The target was an RmlD-like substrate binding domain-containing protein from Methylophilaceae. Its site consisted of a largely hydrophobic helical face, the β-strands beside it, and nearby loops that included the N-terminal segment. The binder was a nanobody (VHH), and residues are numbered sequentially along each chain, not by an antibody scheme. All structures and binding outcomes were computational estimates, and none was measured.

Target sequence: MKLDHFKHLFFVSSTRVYGQKTTKILSELDIAEPSDYGGEALMEAETVARQLKDKATILRLSGIYGPNRKRMIQLAQSNPGNWPATNNWSNRIHEEDAARFIVFLMKRIMMNESIEPLYLVTDGVPTKQYDVLTWIRNRLQLTTDTIELPILESGKQLQSVLLNQTGFVLKYPDFTYGYEAIID

Starting nanobody sequence: QVQLVESGGGLVQAGGSLRLSCAASGYISDISTLGWFRQAPGKEREGVAAMLVLFSFPLYADSVKGRFTISRDKGKNTVYLQMDSLKPEDTATYYCAAASGLIILDFYDQWGQGTQVTVSS

Predicted complex (target, then binder):
């Protein structure tokens, strides 16, 4: 790859733009309905990036985790009384897979293959927050017998429809693979 | 508003190693990509390595893949280029560069002053 001849922009947006309260699984094919200032600002920035048309691609990333983002491990190690007050759905993408997908798209562009103007970058395995934290705690051989499960309040469930249509293969298809690699 | 300062250049025999450092200061939270470039006398500047900062993910030119390693010290906002198995054709002035806001590989808006690397045969 010639690093200095690539003429395409990737705007890193966020699944924060999906602010609608729903039990349905959302994807790139659904209209984003931001519900807070951050989501609205990101939608405006996406609109500006879209002015570049076929020279820009918007990437809506879900929660990034990996060896350089260990917040959930630290939370799982903490006192469970400090865990979130609700058991919401959560969505994530391993940091290596996010970067690998960007490189995958770069290669397609360099080979004059078409790409979509927008991708939702998530592993497509929505999981409740307490299930992730409890799993990590068990893998660290820490007790889980005092954890009280709060009410599932909301959160969104996401699928990466357009990303999957590219044939890109995740190295870490769900959080168990990703966190196992970090813990080991 | 990012300042970049390179260090670690010098003279080394073929087959040897050097480690370049690039210290970043200023508005470093906006940096999306950090890159290393080199330019030999009479040649065009070429990209050597890049770091997609948000993902801590390295990219390499084919000419250095397997020999050079880019890495980052998050606590010091410093990027390194470990250069192993150096060859005389690696002789060049090496520059650190930064891009802000967007992931772009061919346009960097901040550059260091460069550090000389000379590999003798």
């Amino acid at each position: 790859m010639k690093l200095d001849h690539f003429k395409h922009l990737f705007f890193v947006s966020s699944t924060r733009v999906y602010g609608q309260k729903t039990t349905k699984i959302l994807s790139e094919l659904d209209i984003a309905e931001p519900s807070d200032y951050g989501g609205e600002a990101l939608m405006e920035a996406e609109t500006v990036a879209r002015q570049l048309k076929d020279k820009a691609t918007i990437l809506r990333l879900s929660g990034i985790y990996g060896p350089n983002r260990k917040r959930m491990i630290q939370l799982a190690q903490s006192n469970p009384g400090n865990w979130p007050a609700t058991n919401n759905w959560s969505n994530r993408i391993h940091e290596e897979d996010a970067a690998r997908f960007i490189v995958f798209l770069m290669k397609r562009i360099m080979m004059n293959e078409s790409i979509e103007p927008l991708y939702l970058v998530t592993d497509g395995v929505p999981t409740k927050q307490y299930d992730v934290l409890t799993w990590i705690r068990n893998r660290l051989q820490l007790t889980t017998d005092t954890i009280e499960l709060p009410i599932l309040e909301s959160g969104k469930q996401l699928q990466s429809v357009l990303l999957n249509q590219t044939g890109f293969v995740l190295k870490y298809p769900d959080f168990t693979y990703g966190y196992e690699a970090i813990i080991d | 508003q990012v300042q970049l300062v390179e260090s670690g250049g010098g003279l080394v025999q073929a087959g040897g190693s050097l480690r370049l450092s690039c210290a970043a200061s200023g508005y470093i939270s906006d940096i999306s990509t950090l890159g290393w470039f080199r330019q030999a006398p009479g040649k065009e500047r070429e990209g050597v390595a890049a770091m997609l900062v948000l993902f801590s993910f390295p990219l390499y030119a084919d000419s250095v893949k397997g020999r050079f390693t880019i890495s980052r010290d998050k606590g010091k906002n410093t990027v390194y280029l470990q250069m192993d198995s150096l060859k005389p054709e690696d002789t060049a002035t090496y520059y650190c560069a930064a891009a802000s806001g967007l992931i772009i590989l061919d346009f960097y808006d901040q550059w260091g002053q460069g550090t000389q690397v000379t590999v003798s045969s």

The starting design engaged the site mainly through two loops. In CDR2, Leu54, Phe55 and Phe57 lay against the target's helix and neighbouring strands, while CDR3 residues Leu102 to Asp106 ran along its first strand and N-terminal loop. Each round introduced several substitutions into the template, meaning the best design up to that point, and was judged against it.

The first round combined Leu54Ile, Phe57Leu, Leu105Lys and Asp106Ser, and predicted binding was greatly reduced. In the template, Phe57 had covered target Ala99, Arg100 and Val103, Leu105 had rested on target Met106, and Asp106 had lain against target His5, Phe6 and Lys7. The variant could not be placed reliably, so its contacts were unknown. Losing a ring on the helix and bringing a charge toward methionine were both plausible costs.

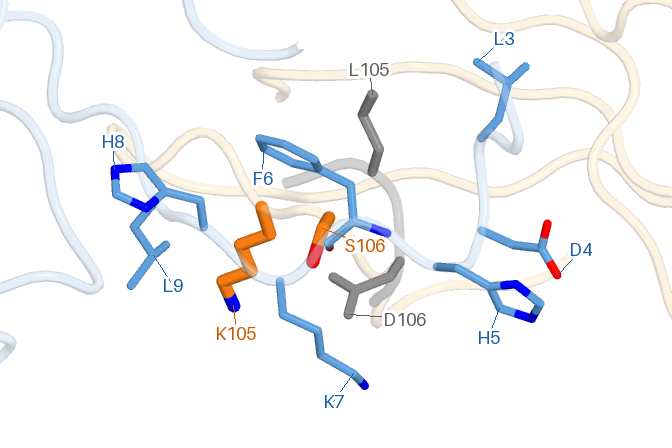
Asp106Ser and Leu105Lys near target His5, Phe6 and Lys7, with the variant laid onto the template pose, old side chains in gray, new ones in orange and target residues in blue. These views use one predicted model apiece and draw its polar contacts as dashes; some don't hold up in repeat predictions, and the text doesn't count them.

Round 2, with Thr33Ile, Leu102Ile, Leu105Gly and Tyr108Phe, scored below the template. Binder Thr33 and Tyr108 had made no persistent contact, whereas Leu102 had packed against target Leu9 and Phe11. Isoleucine branches closer to the backbone than leucine and may have fitted that spot differently, but without a dependable pose the cause remained open.

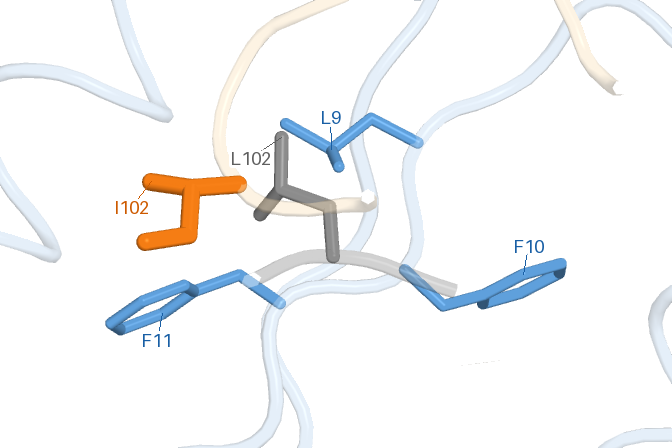
Leu102Ile beside target Leu9, Phe10 and Phe11.

In round 3, Phe57His and Ile103Leu left predicted binding essentially unchanged, and the template was kept. His57 retained target Ala99 but no longer reached Arg100 or Val103. Ile103 had formed a main-chain hydrogen bond with target Phe10 and packed against Val12, while Leu103 only grazed Phe10. The contacts did not explain why these losses cost so little.

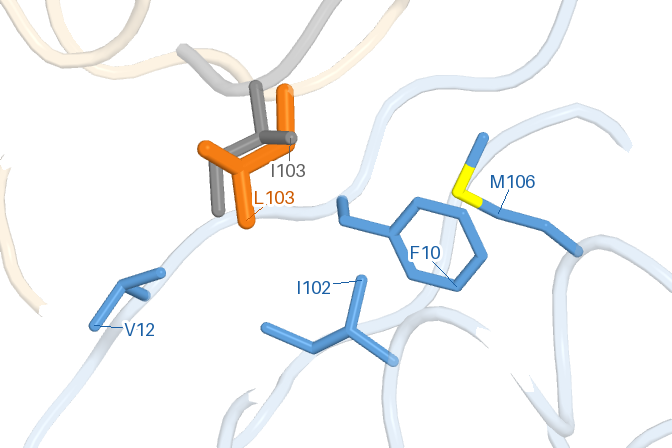
Ile103Leu with target Phe10, Val12, Ile102 and Met106.

Leu54Ile, Leu102Phe and Leu105Tyr, made together in round 4, were expected to reduce affinity. Ile54 kept the backbone hydrogen bond to target Arg69 and the contact with Val12, but lost Ile64. Phe102 merely brushed target Leu9 and Phe10, Tyr105 lay against target Asp4 and Phe6 instead of Met106, and binder Asp106 lost target His5. The larger rings thus seemed to offer no compensation for looser packing against the strands.

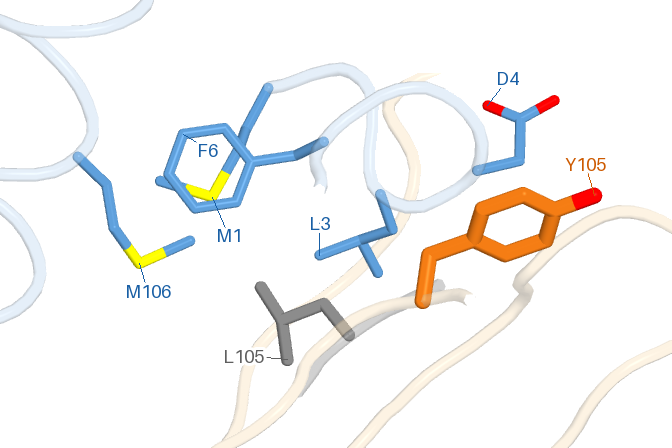
Leu105Tyr among target Asp4, Phe6 and Met106.

Round 5 introduced Phe57Val, Leu102Ile and Leu105Phe and was strongly disfavored by the calculation. No reliable complex emerged. All three positions stayed hydrophobic, which suggested that shape mattered as well as apolar character. A short, branched valine, for example, would hardly span the helical surface that Phe57 had covered.

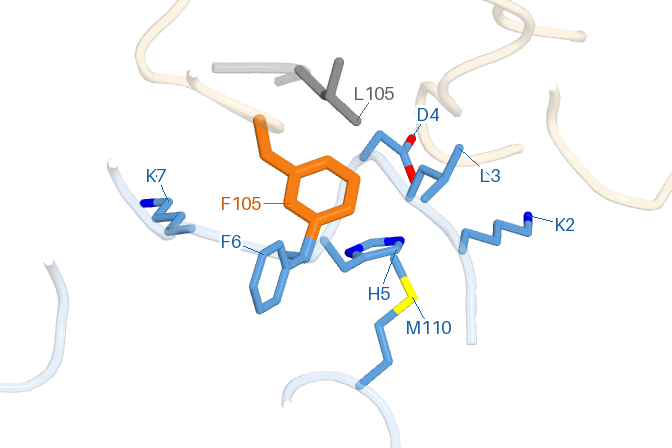
Leu105Phe near target Leu3, Phe6 and Met110.

The round 6 variant, carrying Phe55Thr, Ser56Leu, Ile104Trp and Asp106Tyr, was expected to be a much weaker binder. Phe55 had sat among target Leu61, Ala98, Ala99 and Ile102, an apolar pocket that a small polar threonine would fill poorly. Tryptophan also added considerable bulk where Ile104 had met target Leu9. Either could have contributed, although the variant's placement was too uncertain to tell.

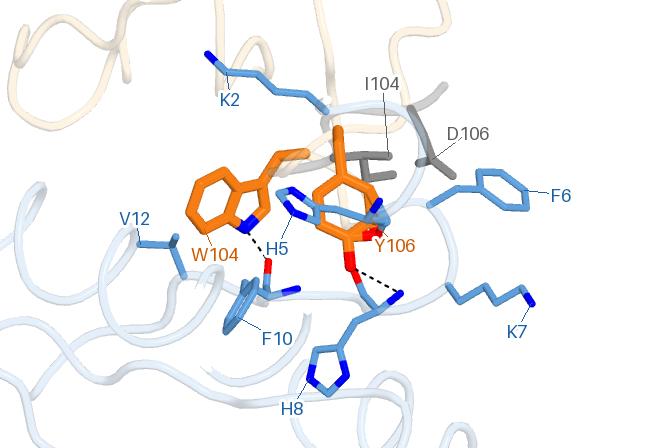
Asp106Tyr and Ile104Trp with target His5, Phe6, Lys7 and Phe10.

Predicted binding was reduced by Pro58Thr, Leu102Phe and Tyr108Phe in round 7. Phe102 kept target Phe11 but gave up Leu9, and framework Asp62 lost its hydrogen bond to the backbone of target Met1. Binder positions 58 and 108 made no lasting contact before or after, though removing a proline may have loosened CDR2. As in round 4, phenylalanine at position 102 engaged the strand less fully than leucine.

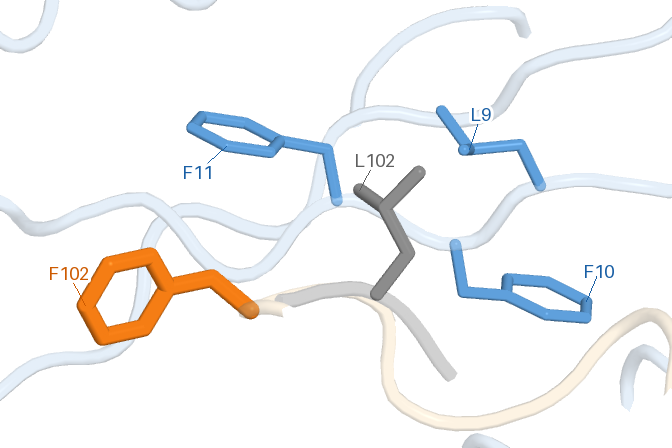
Leu102Phe against target Leu9, Phe10 and Phe11.

Round 8 paired Phe57Tyr with Leu105Asp and scored about level with the template, which was retained. Tyr57 stayed on target Ala99 and Arg100 and exchanged Val103 for Glu96, a partly polar setting suited to a hydroxylated ring. Asp105 left target Met106 and only skimmed Phe6 and His8, while binder Ile103 and Ile104 lost packing against the strand. The contact made by Leu105 therefore appeared dispensable, unless the tyrosine had offset its loss.

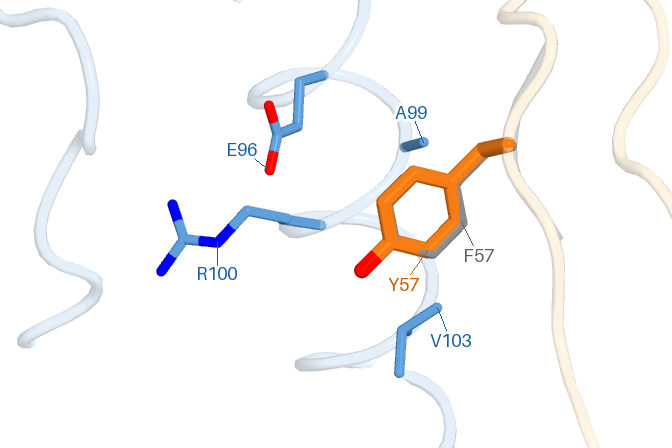
Phe57Tyr with target Glu96, Ala99, Arg100 and Val103.

Phe57Val and Leu59Tyr followed in round 9 and were expected to reduce affinity sharply. Leu59 had been in only glancing contact with target Leu3 and Val103, the latter also touched by Phe57. The variant had no trustworthy pose. Valine may have uncovered the helix, or tyrosine may have crowded it, and the pairing could not separate these explanations.

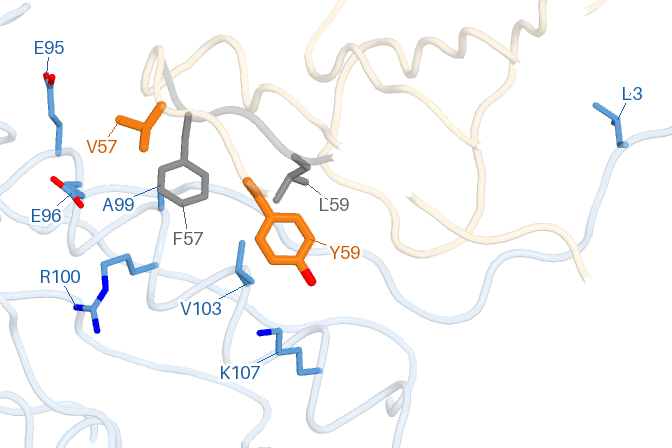
Phe57Val and Leu59Tyr near target Leu3, Ala99, Arg100 and Val103.

Round 10 brought Phe57Trp, Leu59Tyr, Leu102Glu and Asp106Glu, and the variant scored far below the template. Its binding mode was unresolved. Glutamate at position 102 would have put a charge against target Leu9 and Phe11, where nothing would repay its desolvation, and two enlarged CDR2 side chains may have competed for room on the helix.

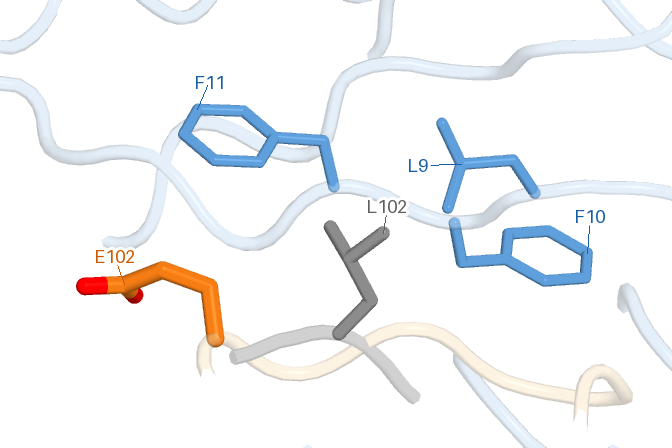
Leu102Glu beside target Leu9, Phe10 and Phe11.

In round 11, the set Phe57Leu, Ile104Val, Leu105Ile and Asp106Ser was heavily disfavored by the calculation. These modest-looking substitutions removed the ring from the helical contact and shortened the side chains that had met target Leu9 and the N-terminal loop. No credible pose was obtained. Phe57Leu and Asp106Ser were shared with round 1, which cast suspicion on both without isolating either.

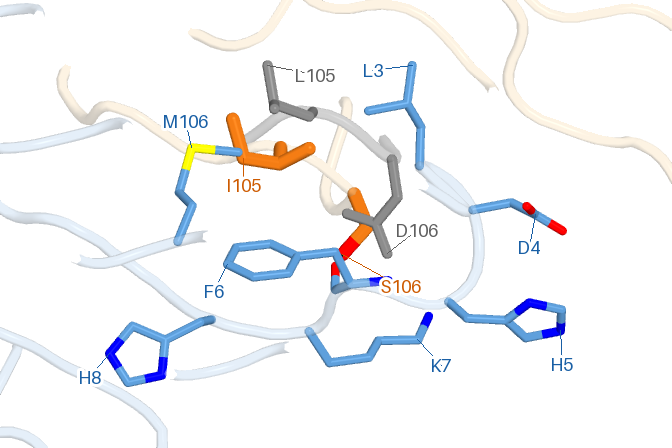
Asp106Ser and Leu105Ile with target His5, Phe6, Lys7 and Met106.

With Leu54Tyr, Phe57Leu and Leu102Ile in round 12, predicted binding was again greatly reduced. Leu54 had fitted against target Val12 and Ile64, where tyrosine may have been too long, though the new contacts could not be established. Every variant so far with an aliphatic residue at position 57 had fared very poorly, consistent with a preference for a flat ring there.

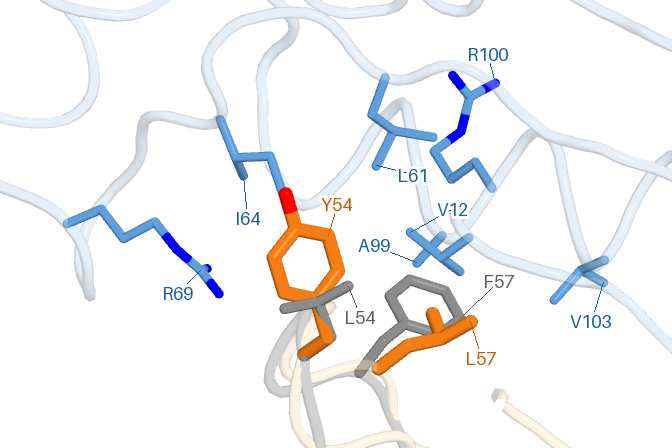
Phe57Leu and Leu54Tyr, laid onto the template pose, near target Val12, Ile64, Ala99 and Arg100.

Round 13 tested Leu54Gln, Ile103Phe, Ile104Met and Asp106Gln, giving a design expected to be a weaker binder. Gln54 preserved the backbone bond to target Arg69 but lost the packing against Val12 and Ile64. Phe103 touched target Val12 without the main-chain bond to Phe10, and Met104 scarcely reached the strand. Gln106 gained hydrogen bonds to the backbone of target Leu3, His5 and Phe6, and binder Leu59 gained target Val103, but these additions apparently did not repay the losses along the strands.

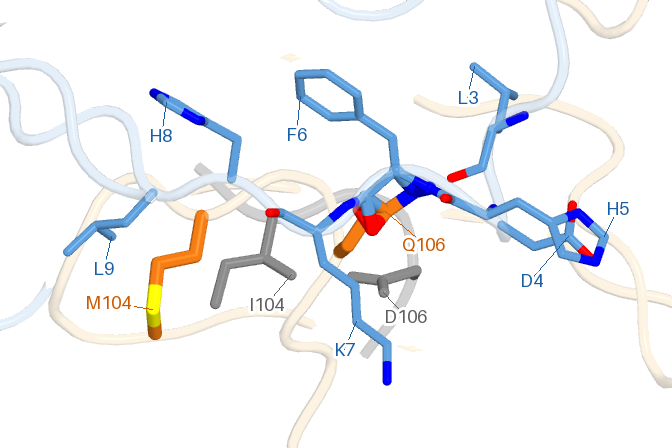
Asp106Gln and Ile104Met along target Leu3 to Leu9.

Phe55Tyr, Phe57Ala, Ile104Phe and Leu105Arg, in round 14, scored far below the template. The complex could not be modelled with confidence. Tyrosine would have carried a hydroxyl into the apolar pocket of Phe55, while alanine would have removed most of the adjacent packing on the helix, so CDR2 was possibly compromised at both points.

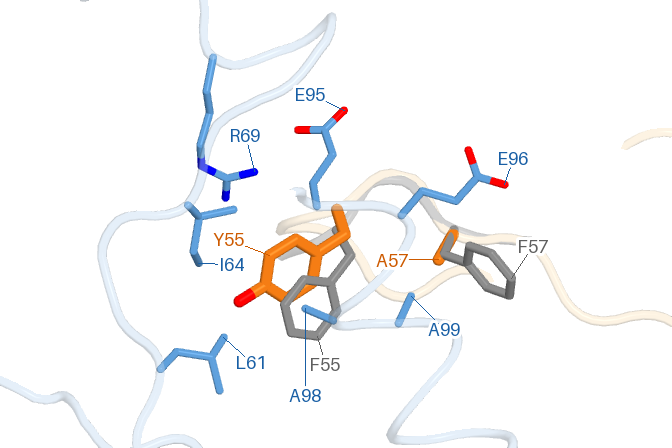
Phe55Tyr and Phe57Ala, laid onto the template pose, with target Leu61, Glu95, Ala98 and Ala99.

Round 15 combined Ile103Phe with Leu105Gly and was expected to enhance affinity greatly. CDR3 changed register along the target strand. Phe103 now packed against target Leu9, Phe11 and Ala49, and binder Ile104 took over the main-chain bond to target Phe10 and the contact with Val12. Binder Leu102 added a main-chain bond to target Val12. In exchange, Leu102 and Ile104 released target Leu9, Asp106 lost target His5, and Gly105 only brushed target His8.

Longer backbone pairing and a well-seated ring plausibly accounted for the gain. Each substitution had already appeared in a disfavored variant, in rounds 13 and 2 respectively, so the flexibility of glycine may have been what let phenylalanine reach this position. The variant became the template.

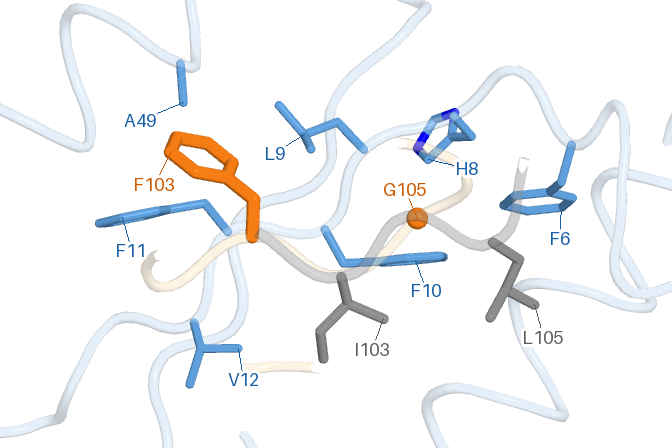
Ile103Phe and Leu105Gly with target His8, Leu9, Phe11 and Ala49.

In round 16, Ser100Pro, Leu102Trp, Phe103Ile and Ile104Val were strongly disfavored relative to the new template. The set removed the ring from target Leu9, Phe11 and Ala49 and altered both flanking residues, whose backbones had paired with the strand. Proline could also have constrained the loop, although Ser100 had made no stable contact. With no reliable pose, the loss could not be assigned to the reversion alone.

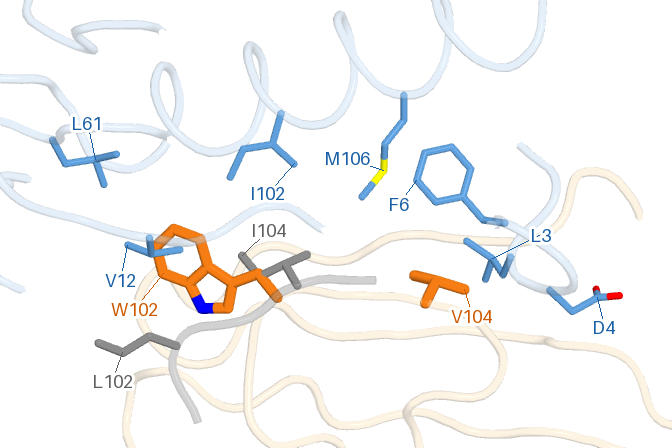
Ile104Val and Leu102Trp, laid onto the template pose, near target Phe6, Val12, Ile102 and Met106.

Round 17 introduced Phe57Tyr, Leu102Tyr, Ile104Ala and Phe107Tyr, and predicted binding was improved. The pose shifted, with CDR3 sliding along the strand. Tyr102 paired with the backbone of target Phe10 and packed against Val12, while Ala104 paired with target His8 and fitted against Met106 and Ile109, where its small size may have allowed a close approach to the helix. Position 107 moved from target Leu9 to Lys2 and Phe6, and Phe103 gained target Phe6.

Tyr57 met target Glu96, Ala99 and Arg100, just as phenylalanine had in the template. Binder Leu52 gained target Ala99 and Leu59 moved from target Leu3 to Val103, while framework Gly47 and Asp62 lost their hydrogen bonds to the target's N-terminal segment. The new packing seemed to outweigh those bonds, and all four substitutions were carried forward.

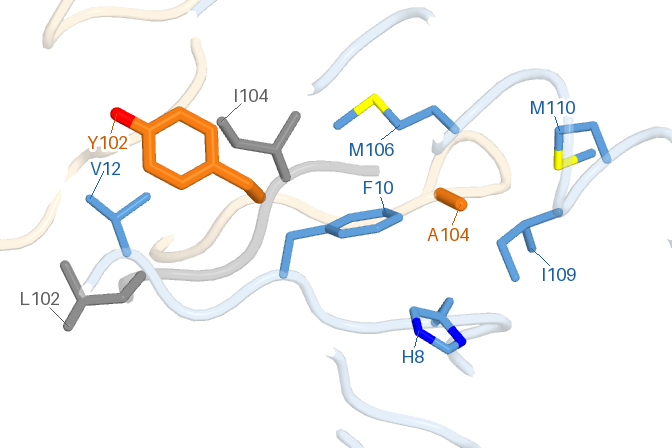
Ile104Ala and Leu102Tyr with target His8, Phe10, Val12, Met106 and Ile109, the old binder laid onto the new pose.

Gly101Phe, Tyr102Ile and Asp109Glu, in round 18, were favored by the calculation and adopted. Where glycine had made no regular contact, Phe101 packed against target Met1, Leu9 and Phe11. Binder Ile102 kept the main-chain bond to target Phe10 and packed against that residue and the target's own Ile102. Glu109 lost target Met1 and barely reached Leu3, Tyr107 gained target Leu3, and Ala104 lost target Met106. The added ring was a likely contributor, though its effect was not isolated. Isoleucine at position 102 had earlier appeared only in disfavored variants, but those had other accompanying substitutions and a template in a different register.

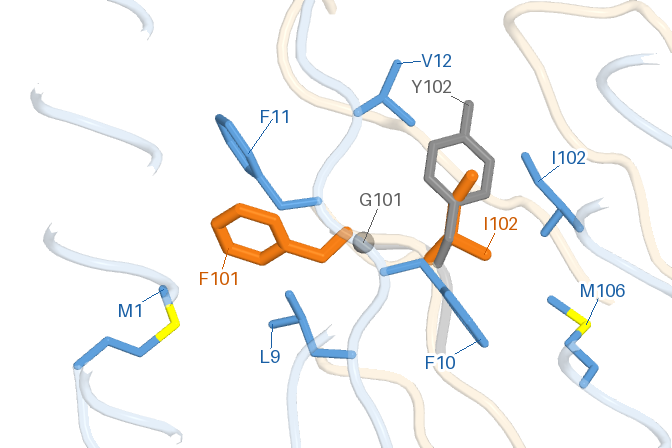
Tyr102Ile and Gly101Phe with target Met1, Leu9, Phe10, Phe11 and Ile102.

The round 18 design was the best overall, with a confidently modelled interface, and was expected to be a much stronger binder than the starting nanobody. It differed from the start by Phe57Tyr, Gly101Phe, Leu102Ile, Ile103Phe, Ile104Ala, Leu105Gly, Phe107Tyr and Asp109Glu.

Final nanobody sequence: QVQLVESGGGLVQAGGSLRLSCAASGYISDISTLGWFRQAPGKEREGVAAMLVLFSYPLYADSVKGRFTISRDKGKNTVYLQMDSLKPEDTATYYCAAASFIFAGDYYEQWGQGTQVTVSS

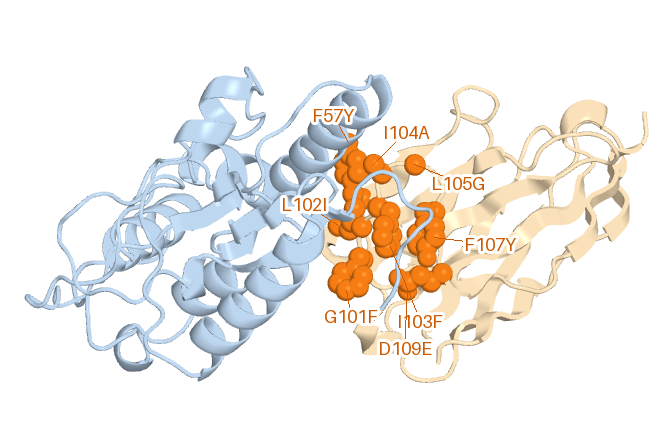
The final complex, with the target in pale blue, the binder in pale orange and side chains that differ from the start as orange spheres.

Taken together, the predictions favored a binder that covered the target's helix with CDR2 and paired with its first strand through CDR3. In CDR2, they favored leucine at position 54 against target Ile64, with its backbone bonded to Arg69, phenylalanine at 55 in the apolar pocket, and a single ring at 57 over target Ala99 and Arg100, supported by leucines at 52 and 59. In CDR3, they favored isoleucine at 102 and a small alanine at 104, bonded through their backbones to target Phe10 and His8, followed by glycine at 105. Aromatic side chains at 101, 103 and 107 covered the patch formed by target Met1, Leu3, Phe6, Leu9 and Phe11.

The changes to avoid, with the caution that each was tried only in combination, were an aliphatic residue at binder position 57, replacement of Leu54, Phe55 or Asp106, tyrosine at 59, and charge or tryptophan where CDR3 met the hydrophobic strand. Hydrogen bonds at the rim appeared expendable, whereas every favored variant kept backbone pairing with the strand and placed an aromatic side chain on the apolar surface beside it.